# Mutations in a minibinder against the bacterial ribonuclease VapC

Target, ribonuclease VapC: MALRLSLDTSFLIDLQRERLKSERDGPAHRFLRRHADAELFLSTVALGEFAEGFADTEDAIVRAVREQHTLVAIDEATALTYAGILRRLRRSGRLIGTNDLWIGVSSLTHGLAVVTANPEHFRRIDGLHVIAHREQGP

Starting minibinder: RFFDFVRSLFRGESSDFEPNALDFLIFLARELRRSGDPEAATLERLADEYFDSSGDPARSASVIRRFRRFLERRR

This is the structural model for those sequences.
């Protein structure tokens, strides 16, 4: 069964760094090569985080990222699920960053696995499938 | 569509084309695969060749030339 993957900002940053350094076999590129049949999604929150690192959001790389993925916006179901999960995390003292929570919850409500360099925070979201691309072997 | 974006960079002779060639090959191949286009295999082979040509400038340049010819032929 082909995976449906939501790419976190840290994955996009790794991909960019590998590209700039000409590291053709870096962890992010290797992950893409291994999952050639996976369907790729990108939260608009992750897009915004990634694009912030550029002087111009019309940069060719930002445009490439927008075209390479199916964008996932925050819908009503995601917003309501976010509120419930945030409340639980706050009460248990296990808060995660706001953008990571939006990315994770939108992935959860759309049945997507999140791919990230920073799996620990995402794993606080019950029911979310988390894939750590840097932990995949050669 | 990502194909249209890559073609616009190629037609405009953008300096962003060559540094991003591996990514363009990977993602164009994925787009063609999902649409059932048999030429996806051609791009997959070019991506593998480009991946394997690291440290070999002449081989890398050959892959880029073949990728450019692919883009010329299709549109």
């Amino acid at each position: 069964m082909a995976l449906r993957l939501s790419l976190d900002t840290s994955f996009l940053i790794d991909l960019q760094r590998e590209r700039l350094k000409s590291e053709r076999d870096g962890p992010a590129h290797r992950f893409l090569r291994r999952h050639a049949d996976a369907e790729l999604f990108l939260s608009t929150v992750a897009l915004g985080e990634f694009a912030e690192g550029f002087a111009d959001t019309e940069d060719a790389i930002v445009r490439a990222v927008r075209e390479q993925h199916t964008l996932v916006a925050i819908d009503e179901a995601t917003a309501l699920t976010y509120a419930g999960i945030l409340r639980r995390l706050r009460r248990s003292g296990r808060l995660i960053g706001t953008n990571d929570l939006w990315i994770g919850v939108s992935s959860l409500t759309h049945g997507l696995a999140v791919v990230t360099a920073n799996p620990e925070h995402f794993r606080r979201i019950d029911g979310l499938h988390v894939i750590a691309h840097r932990e995949q072997g050669p | 569509r990502f194909f249209d974006f890559v073609r616009s960079l190629f037609r405009g002779e953008s300096s962003d084309f060559e540094p991003n060639a591996l990514d363009f090959l990977i993602f164009l191949a994925r787009e063609l695969r999902r649409s059932g286009d048999p030429e996806a295999a051609t791009l997959e082979r070019l991506a593998d060749e480009y991946f394997d040509s690291s440290g070999d400038p002449a081989r890398s340049a050959s892959v880029i030339r073949r990728f450019r010819r692919f883009l010329e032929r299709r549109r």

All structures and binding outcomes described here are computed, not measured.

## Helix 1

If Phe2 to Tyr is tested, it should come out about level with the starting design. Phe2, in the binder's first helix, rests against target Ala64, Glu67 and Gln68. Tyrosine adds a hydrogen bond to Gln68 but loses the Ala64 contact, and the two effects may cancel. Phe2 is retained.

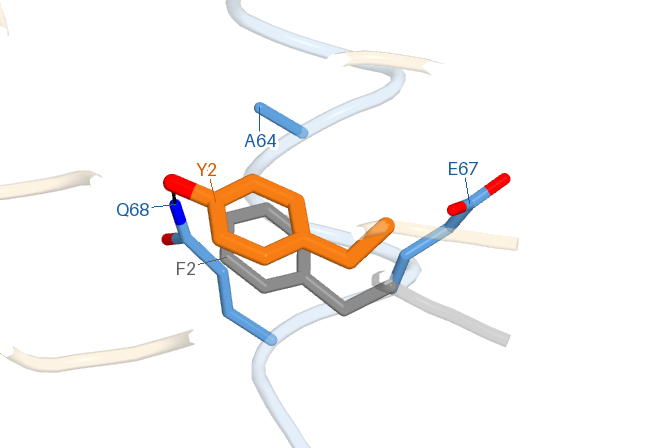
Phe2 to Tyr beside target Ala64, Glu67 and Gln68, with the old side chain in gray, the new one in orange and target residues in blue. Here and below, any dashes link polar atoms that lie close in one sampled model; the text follows the consensus of the predictions, so the two can differ.

## Helices 2 and 3

Leu22 to Trp together with Asp48 to Trp probably leaves the binder holding the target far less tightly, by the model's estimate. Leu22 in helix 2 lies against target Arg24 and His29, and Asp48 in helix 3 forms a salt bridge with target Arg33. The variant has no reliable predicted placement on the target. Crowding at position 22 or loss of the charge pair could be responsible, and neither mutation is kept.

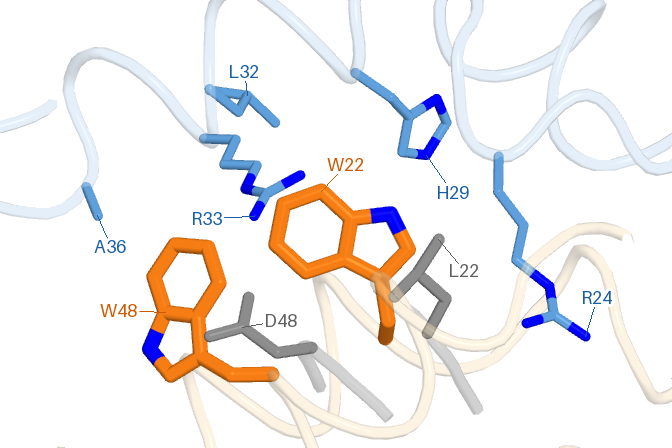
Leu22 to Trp and Asp48 to Trp, with target Arg24, His29, Leu32, Arg33 and Ala36.

The Arg30 to Met substitution reduces predicted affinity and is discarded. From helix 2, Arg30 hydrogen-bonds to the backbone of target His35, Ala36 and Ala38 while touching Ala36 and Leu40. With methionine, the binding geometry becomes uncertain. Methionine is long and flexible but cannot donate hydrogen bonds, which suggests that arginine's polar tip matters at this target loop.

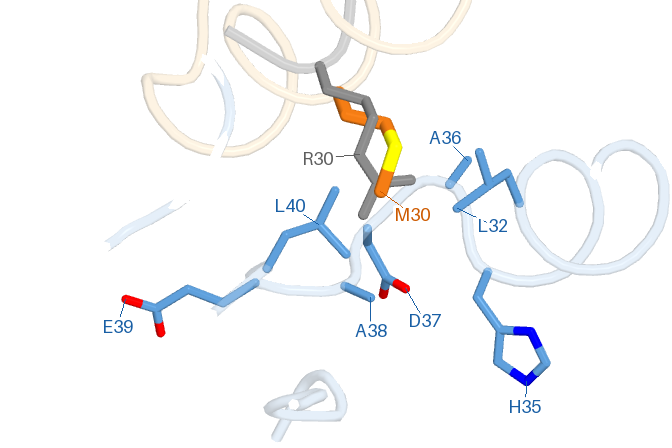
Arg30 to Met, with target Leu32 and the stretch from His35 to Leu40.

According to the prediction, the variant combining Tyr50 to Phe and Phe51 to Val binds far better than the starting design, and it becomes the best design so far. Both helix 3 positions keep their partners: residue 50 touches target Arg24 and hydrogen-bonds to it through the backbone, and residue 51 touches target Arg24, Asp25 and Arg33. In helix 2, binder Ile26 gains contact with target Arg33, and binder Arg33 with target Ala36 and Asp37. The smaller side chains may let helix 2 settle closer, although the gain cannot be assigned to either mutation alone.

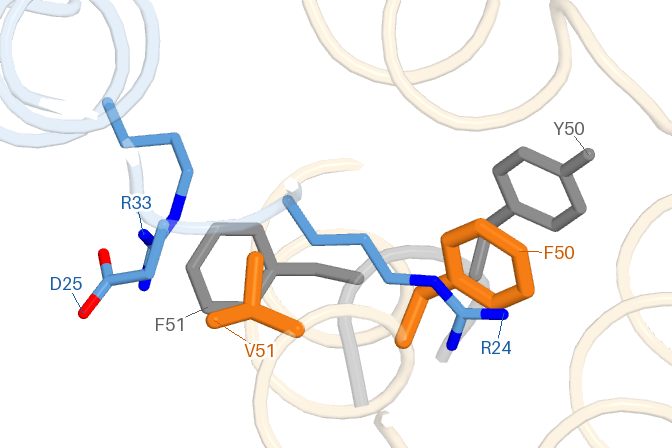
Tyr50 to Phe and Phe51 to Val, with target Arg24, Asp25 and Arg33.

Built from this design, a variant with Arg30 to Glu and Phe50 to Tyr is predicted to be much the weaker binder, and it is dropped. The model cannot place it with confidence. Glutamate cannot replace the hydrogen bonds that Arg30 donates to the backbone of target His35 and Ala38. The hydroxyl restored at position 50, near target Arg24, may also contribute.

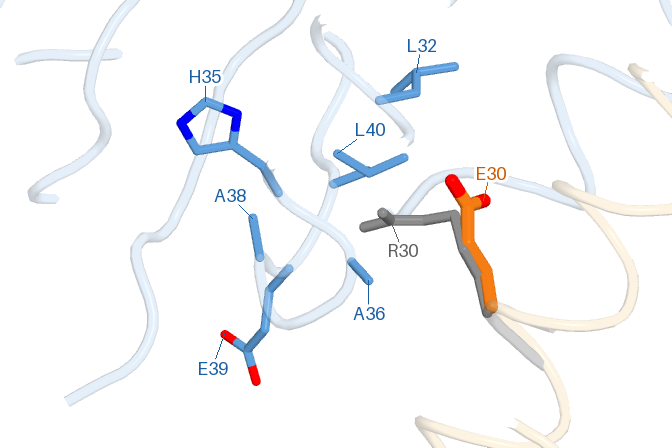
Arg30 to Glu, laid onto the earlier design's pose, with target Leu32, His35, Ala36, Ala38, Glu39 and Leu40.

Grafting Phe27 to Gln onto the best design so far loosens its predicted grip. Phe27 in helix 2 touches target Leu32 and Gln68, whereas glutamine reaches only Gln68. Binder Arg30 picks up a hydrogen bond to the backbone of target Ala36, but this apparently does not repay the lost hydrophobic contact. Phe27 stays.

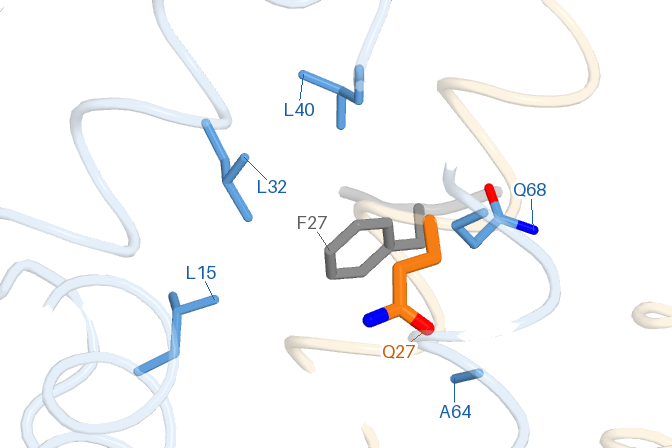
Phe27 to Gln, with target Leu15, Leu32, Leu40, Ala64 and Gln68.

If Phe50 to Leu and Ser54 to Gly are tested together, the variant should fall behind the best design so far. Leucine keeps both the side-chain contact and the backbone hydrogen bond with target Arg24, while glycine gives up a marginal contact that Ser54, in the loop after helix 3, makes with the same residue. Binder Arg30 gains a bond to the backbone of target Leu32. These small shifts do not clearly explain the decline, and both mutations are set aside.

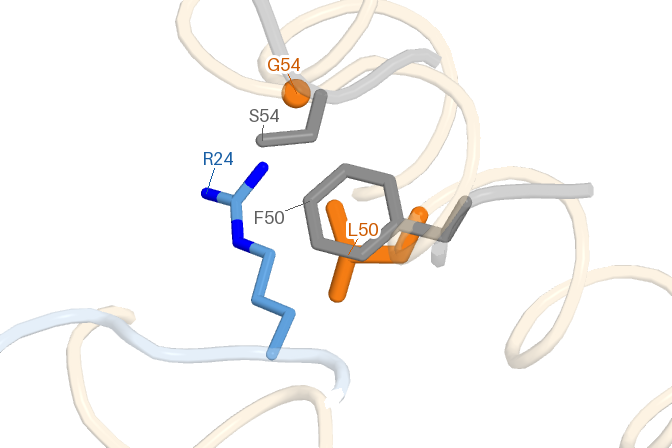
Phe50 to Leu and Ser54 to Gly, with target Arg24.

## The first loop and the patch around target Arg24

Glu13 to Gly probably leaves the modelled binding about as tight as before. Neither residue makes a lasting target contact from this position in the binder's first loop, which fits the neutral result. Binder Arg30 again gains a bond to the backbone of target Leu32, without evident benefit. The mutation is not carried forward.

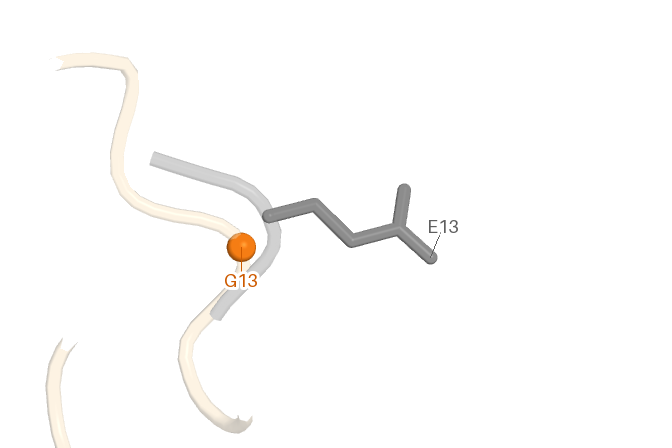
Glu13 to Gly, with the old binder laid onto the new pose and no target residue close enough to be drawn.

The Ser53 to Ala substitution enhances predicted affinity, and this variant becomes the best design so far. Ser53 in helix 3 hydrogen-bonds to target Arg24, which alanine only grazes. Contacts appear elsewhere, between binder Asp16 and target Ala60, binder Asn20 and target Ile61, and binder Phe27 and target His69. Alanine favors helices more than serine does, so a steadier helix or a small shift in seating may outweigh the lost bond.

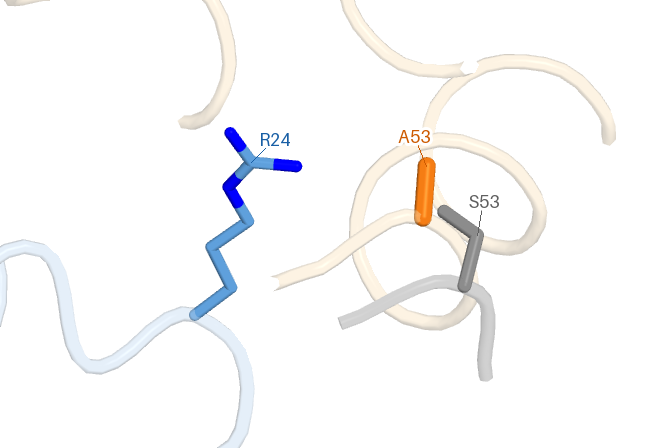
Ser53 to Ala, with target Arg24.

According to the prediction, the Leu22 to Gly variant binds far worse than the best design so far, so Leu22 is kept. Glycine removes the side chain that lies against target Arg24 and His29, and no dependable binding position emerges. The likely causes are the lost packing and glycine's tendency to destabilize a helix.

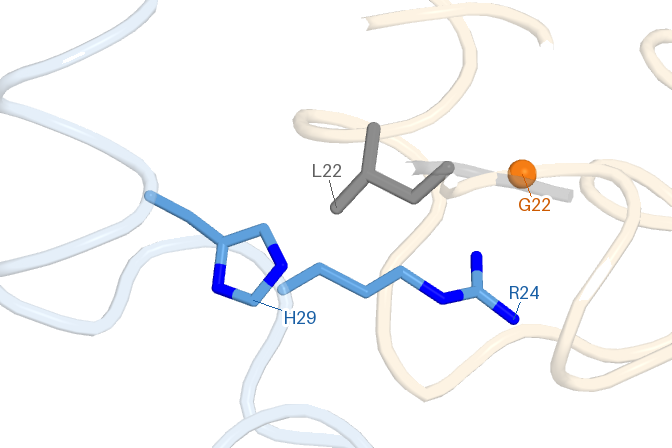
Leu22 to Gly, laid onto the earlier design's pose, with target Arg24 and His29.

The Val51 to Ile variant, built from the same design, is computed to be the weaker binder. Isoleucine touches target Arg24, Asp25 and Arg33 just as valine does, but the rest of the interface shifts. Binder Phe5 gains contact with target Ala64, binder Asn20 trades its contact with target Ile61 for a hydrogen bond to target Arg19, and binder Phe27 trades target His69 for Leu40. The hydrogen bond from binder Glu31 to target Gln68 is lost. One extra carbon may be enough to alter how the binder sits, and Val51 remains.

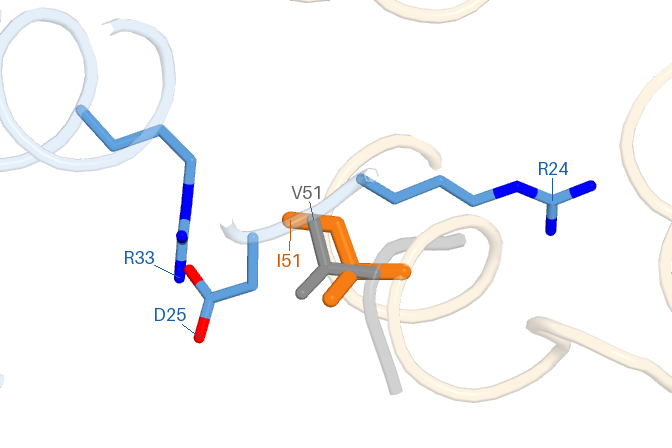
Val51 to Ile, with target Arg24, Asp25 and Arg33.

## Charged residues and their surroundings

Grafting Glu31 to Ile and Arg34 to Phe onto the best design so far greatly loosens its predicted grip. In helix 2, Glu31 hydrogen-bonds to target Gln68 and Arg34 forms a salt bridge with target Glu39. The hydrophobic replacements can make neither interaction, which plausibly explains why the model finds no convincing arrangement of the complex. Their separate costs are unknown, and both are rejected.

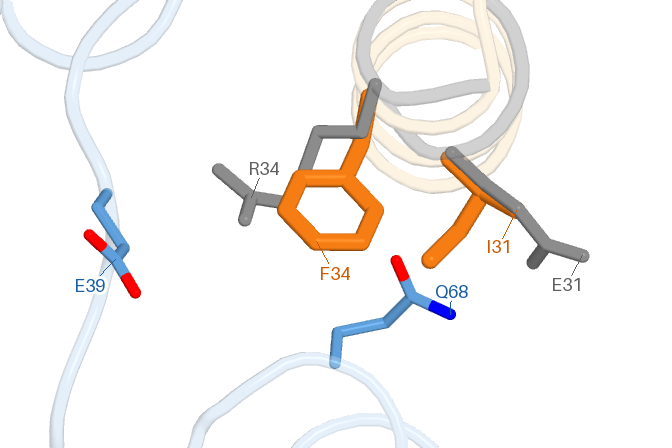
Glu31 to Ile and Arg34 to Phe, laid onto the earlier design's pose, with target Glu39 and Gln68.

If Arg30 to Glu is tested alone, it should come out far behind the best design so far. The binder again lacks a reliable placement, so this mutation is sufficient for a large predicted loss without any change at position 50. Backbone carbonyls such as those of target His35 and Ala38 need a hydrogen-bond donor, and neither methionine nor glutamate supplies one. Glutamate's negative charge may also be unwelcome near target Glu39. Arg30 is retained.

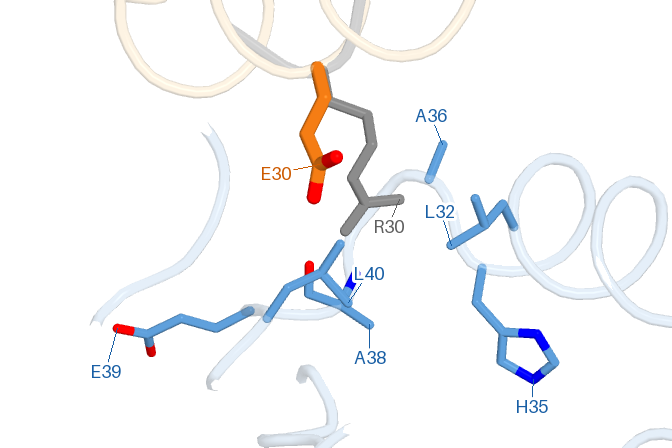
Arg30 to Glu, laid onto the earlier design's pose, with target Leu32, His35, Ala36, Ala38, Glu39 and Leu40.

Pro19 to Ala probably leaves the binder holding the target about as tightly in the model, and it is not adopted. At this loop position, both residues only brush target Arg19. Binder Asn20 gains a hydrogen bond to that arginine while binder Asp23 loses its packing against it, an exchange that appears roughly even.

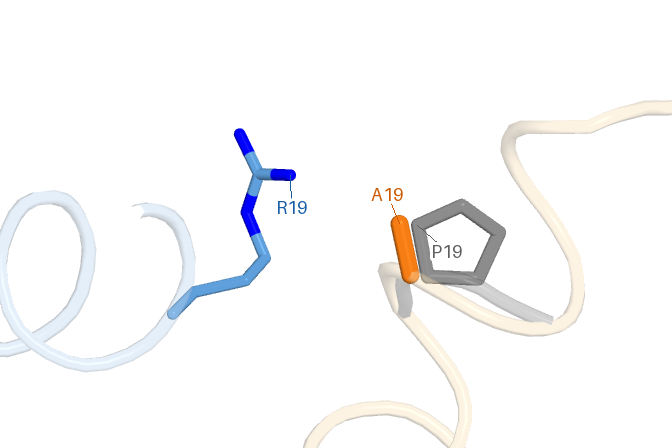
Pro19 to Ala, with target Arg19.

The Glu31 to Lys substitution reduces predicted affinity. Glutamate hydrogen-bonds to target Gln68, whereas lysine hardly reaches it, and a new bond from binder Arg30 to the backbone of target Leu32 does not compensate. The result suggests that a polar side chain is not enough here and that it must engage Gln68. Glu31 stays.

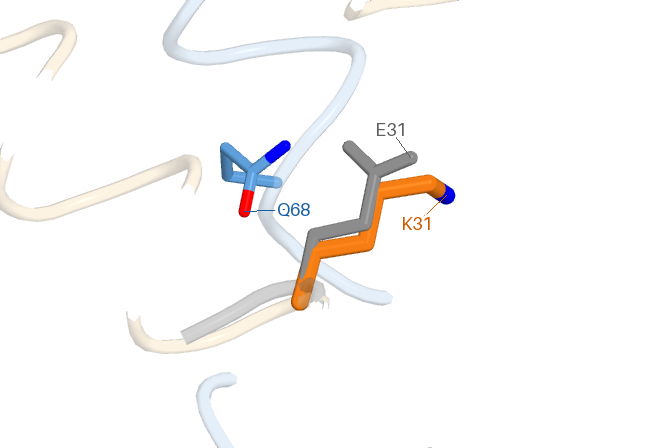
Glu31 to Lys, with target Gln68.

According to the prediction, the variant with Asp48 to Tyr and Val51 to Ile binds far worse than the best design so far. Tyrosine loses the salt bridge to target Arg33 and finds no stable contact in its place, while isoleucine keeps valine's partners. Binder Glu31 also loses its bond to target Gln68, and binder Arg33 its contact with target Ala36. The gains by binder Phe5, Asn20 and Phe27 repeat those seen with Ile51 alone. Because that single mutation gives a smaller decline, the extra loss points to position 48, probably through the missing salt bridge. Neither mutation is kept.

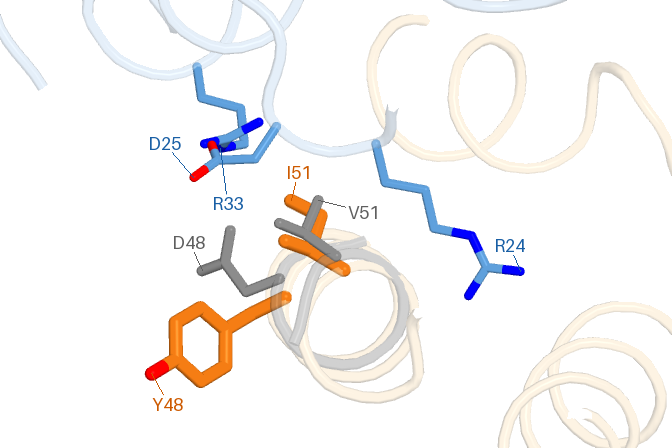
Asp48 to Tyr and Val51 to Ile, with target Arg24, Asp25 and Arg33.

## The N-terminal region and helix 2

A variant with Arg1 to Ser and Asp16 to Glu is predicted to be a stronger binder than its parent, and it becomes the best design so far. Position 1 stays peripheral, with arginine skimming target Glu67 and serine skimming Arg63 and Glu67. In the first loop, Glu16 keeps aspartate's contact with target Ala60 and adds a hydrogen bond to its backbone, despite lying near the like charge of target Asp59. Binder Asn20 also gains a hydrogen bond and packing with target Arg19. Glutamate's longer reach may help, but the two mutations are not tested separately.

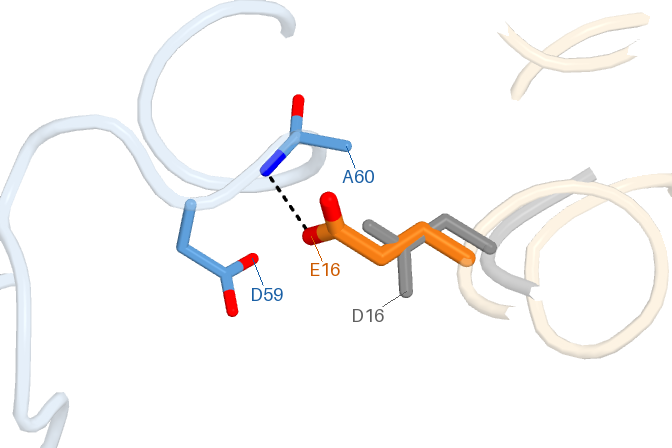
Asp16 to Glu, with target Asp59 and Ala60.

Grafting Ile26 to Ala onto this design sharply loosens its predicted grip, and the mutation is discarded. Ile26 in helix 2 lies against target Leu32 and Arg33, and with alanine the model no longer settles on a trustworthy complex. Alanine suits a helix well, so the loss most likely reflects missing hydrophobic bulk.

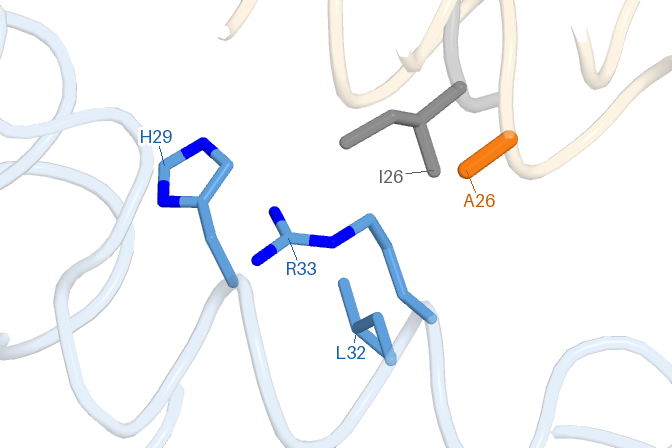
Ile26 to Ala, with target His29, Leu32 and Arg33.

## The resulting complex

The best design overall carries Arg1 to Ser, Asp16 to Glu, Tyr50 to Phe, Phe51 to Val and Ser53 to Ala. It is predicted to bind far better than the starting design, and its interface is modelled with confidence.

Final minibinder: SFFDFVRSLFRGESSEFEPNALDFLIFLARELRRSGDPEAATLERLADEFVDASGDPARSASVIRRFRRFLERRR

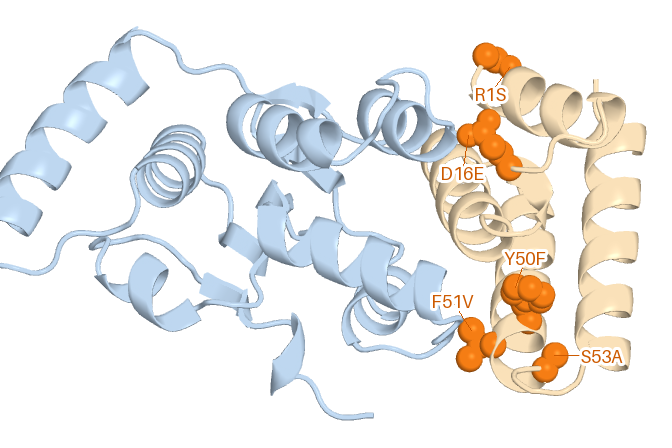
The whole final complex, with the target in pale blue, the binder in pale orange and side chains that differ from the start as orange spheres.

## What VapC wants from a binder

The predictions favor an interface centered on binder helix 2. Its hydrophobic residues are Leu22 against target Arg24 and His29, Ile26 against target Leu32 and Arg33, and Phe27 against target Leu32, Ala64, Gln68 and His69. Its polar anchors are Arg30, donating hydrogen bonds to the backbone of target His35 and Ala38, and Glu31, bonding to target Gln68. Binder Asp23 also pairs with target Arg19, and binder Arg33 with target Asp37, although neither is tested by mutation.

In helix 3, the predictions favor an acidic residue at position 48 facing target Arg33, and Phe50, Val51 and Ala53 near target Arg24. Glu16 beside target Ala60 is favored in combination with Ser1. Binder positions 2, 13 and 19 tolerate the replacements tried.

The changes to avoid are shrinking Leu22 or Ile26, making Phe27 polar, removing the hydrogen-bond donor at position 30, reversing the charge of Glu31, enlarging Val51 to isoleucine, and replacing salt-bridging residues with bulky aromatics. An added hydrogen bond does not by itself ensure better predicted binding, and small side chains near target Arg24 appear to influence how the whole binder sits.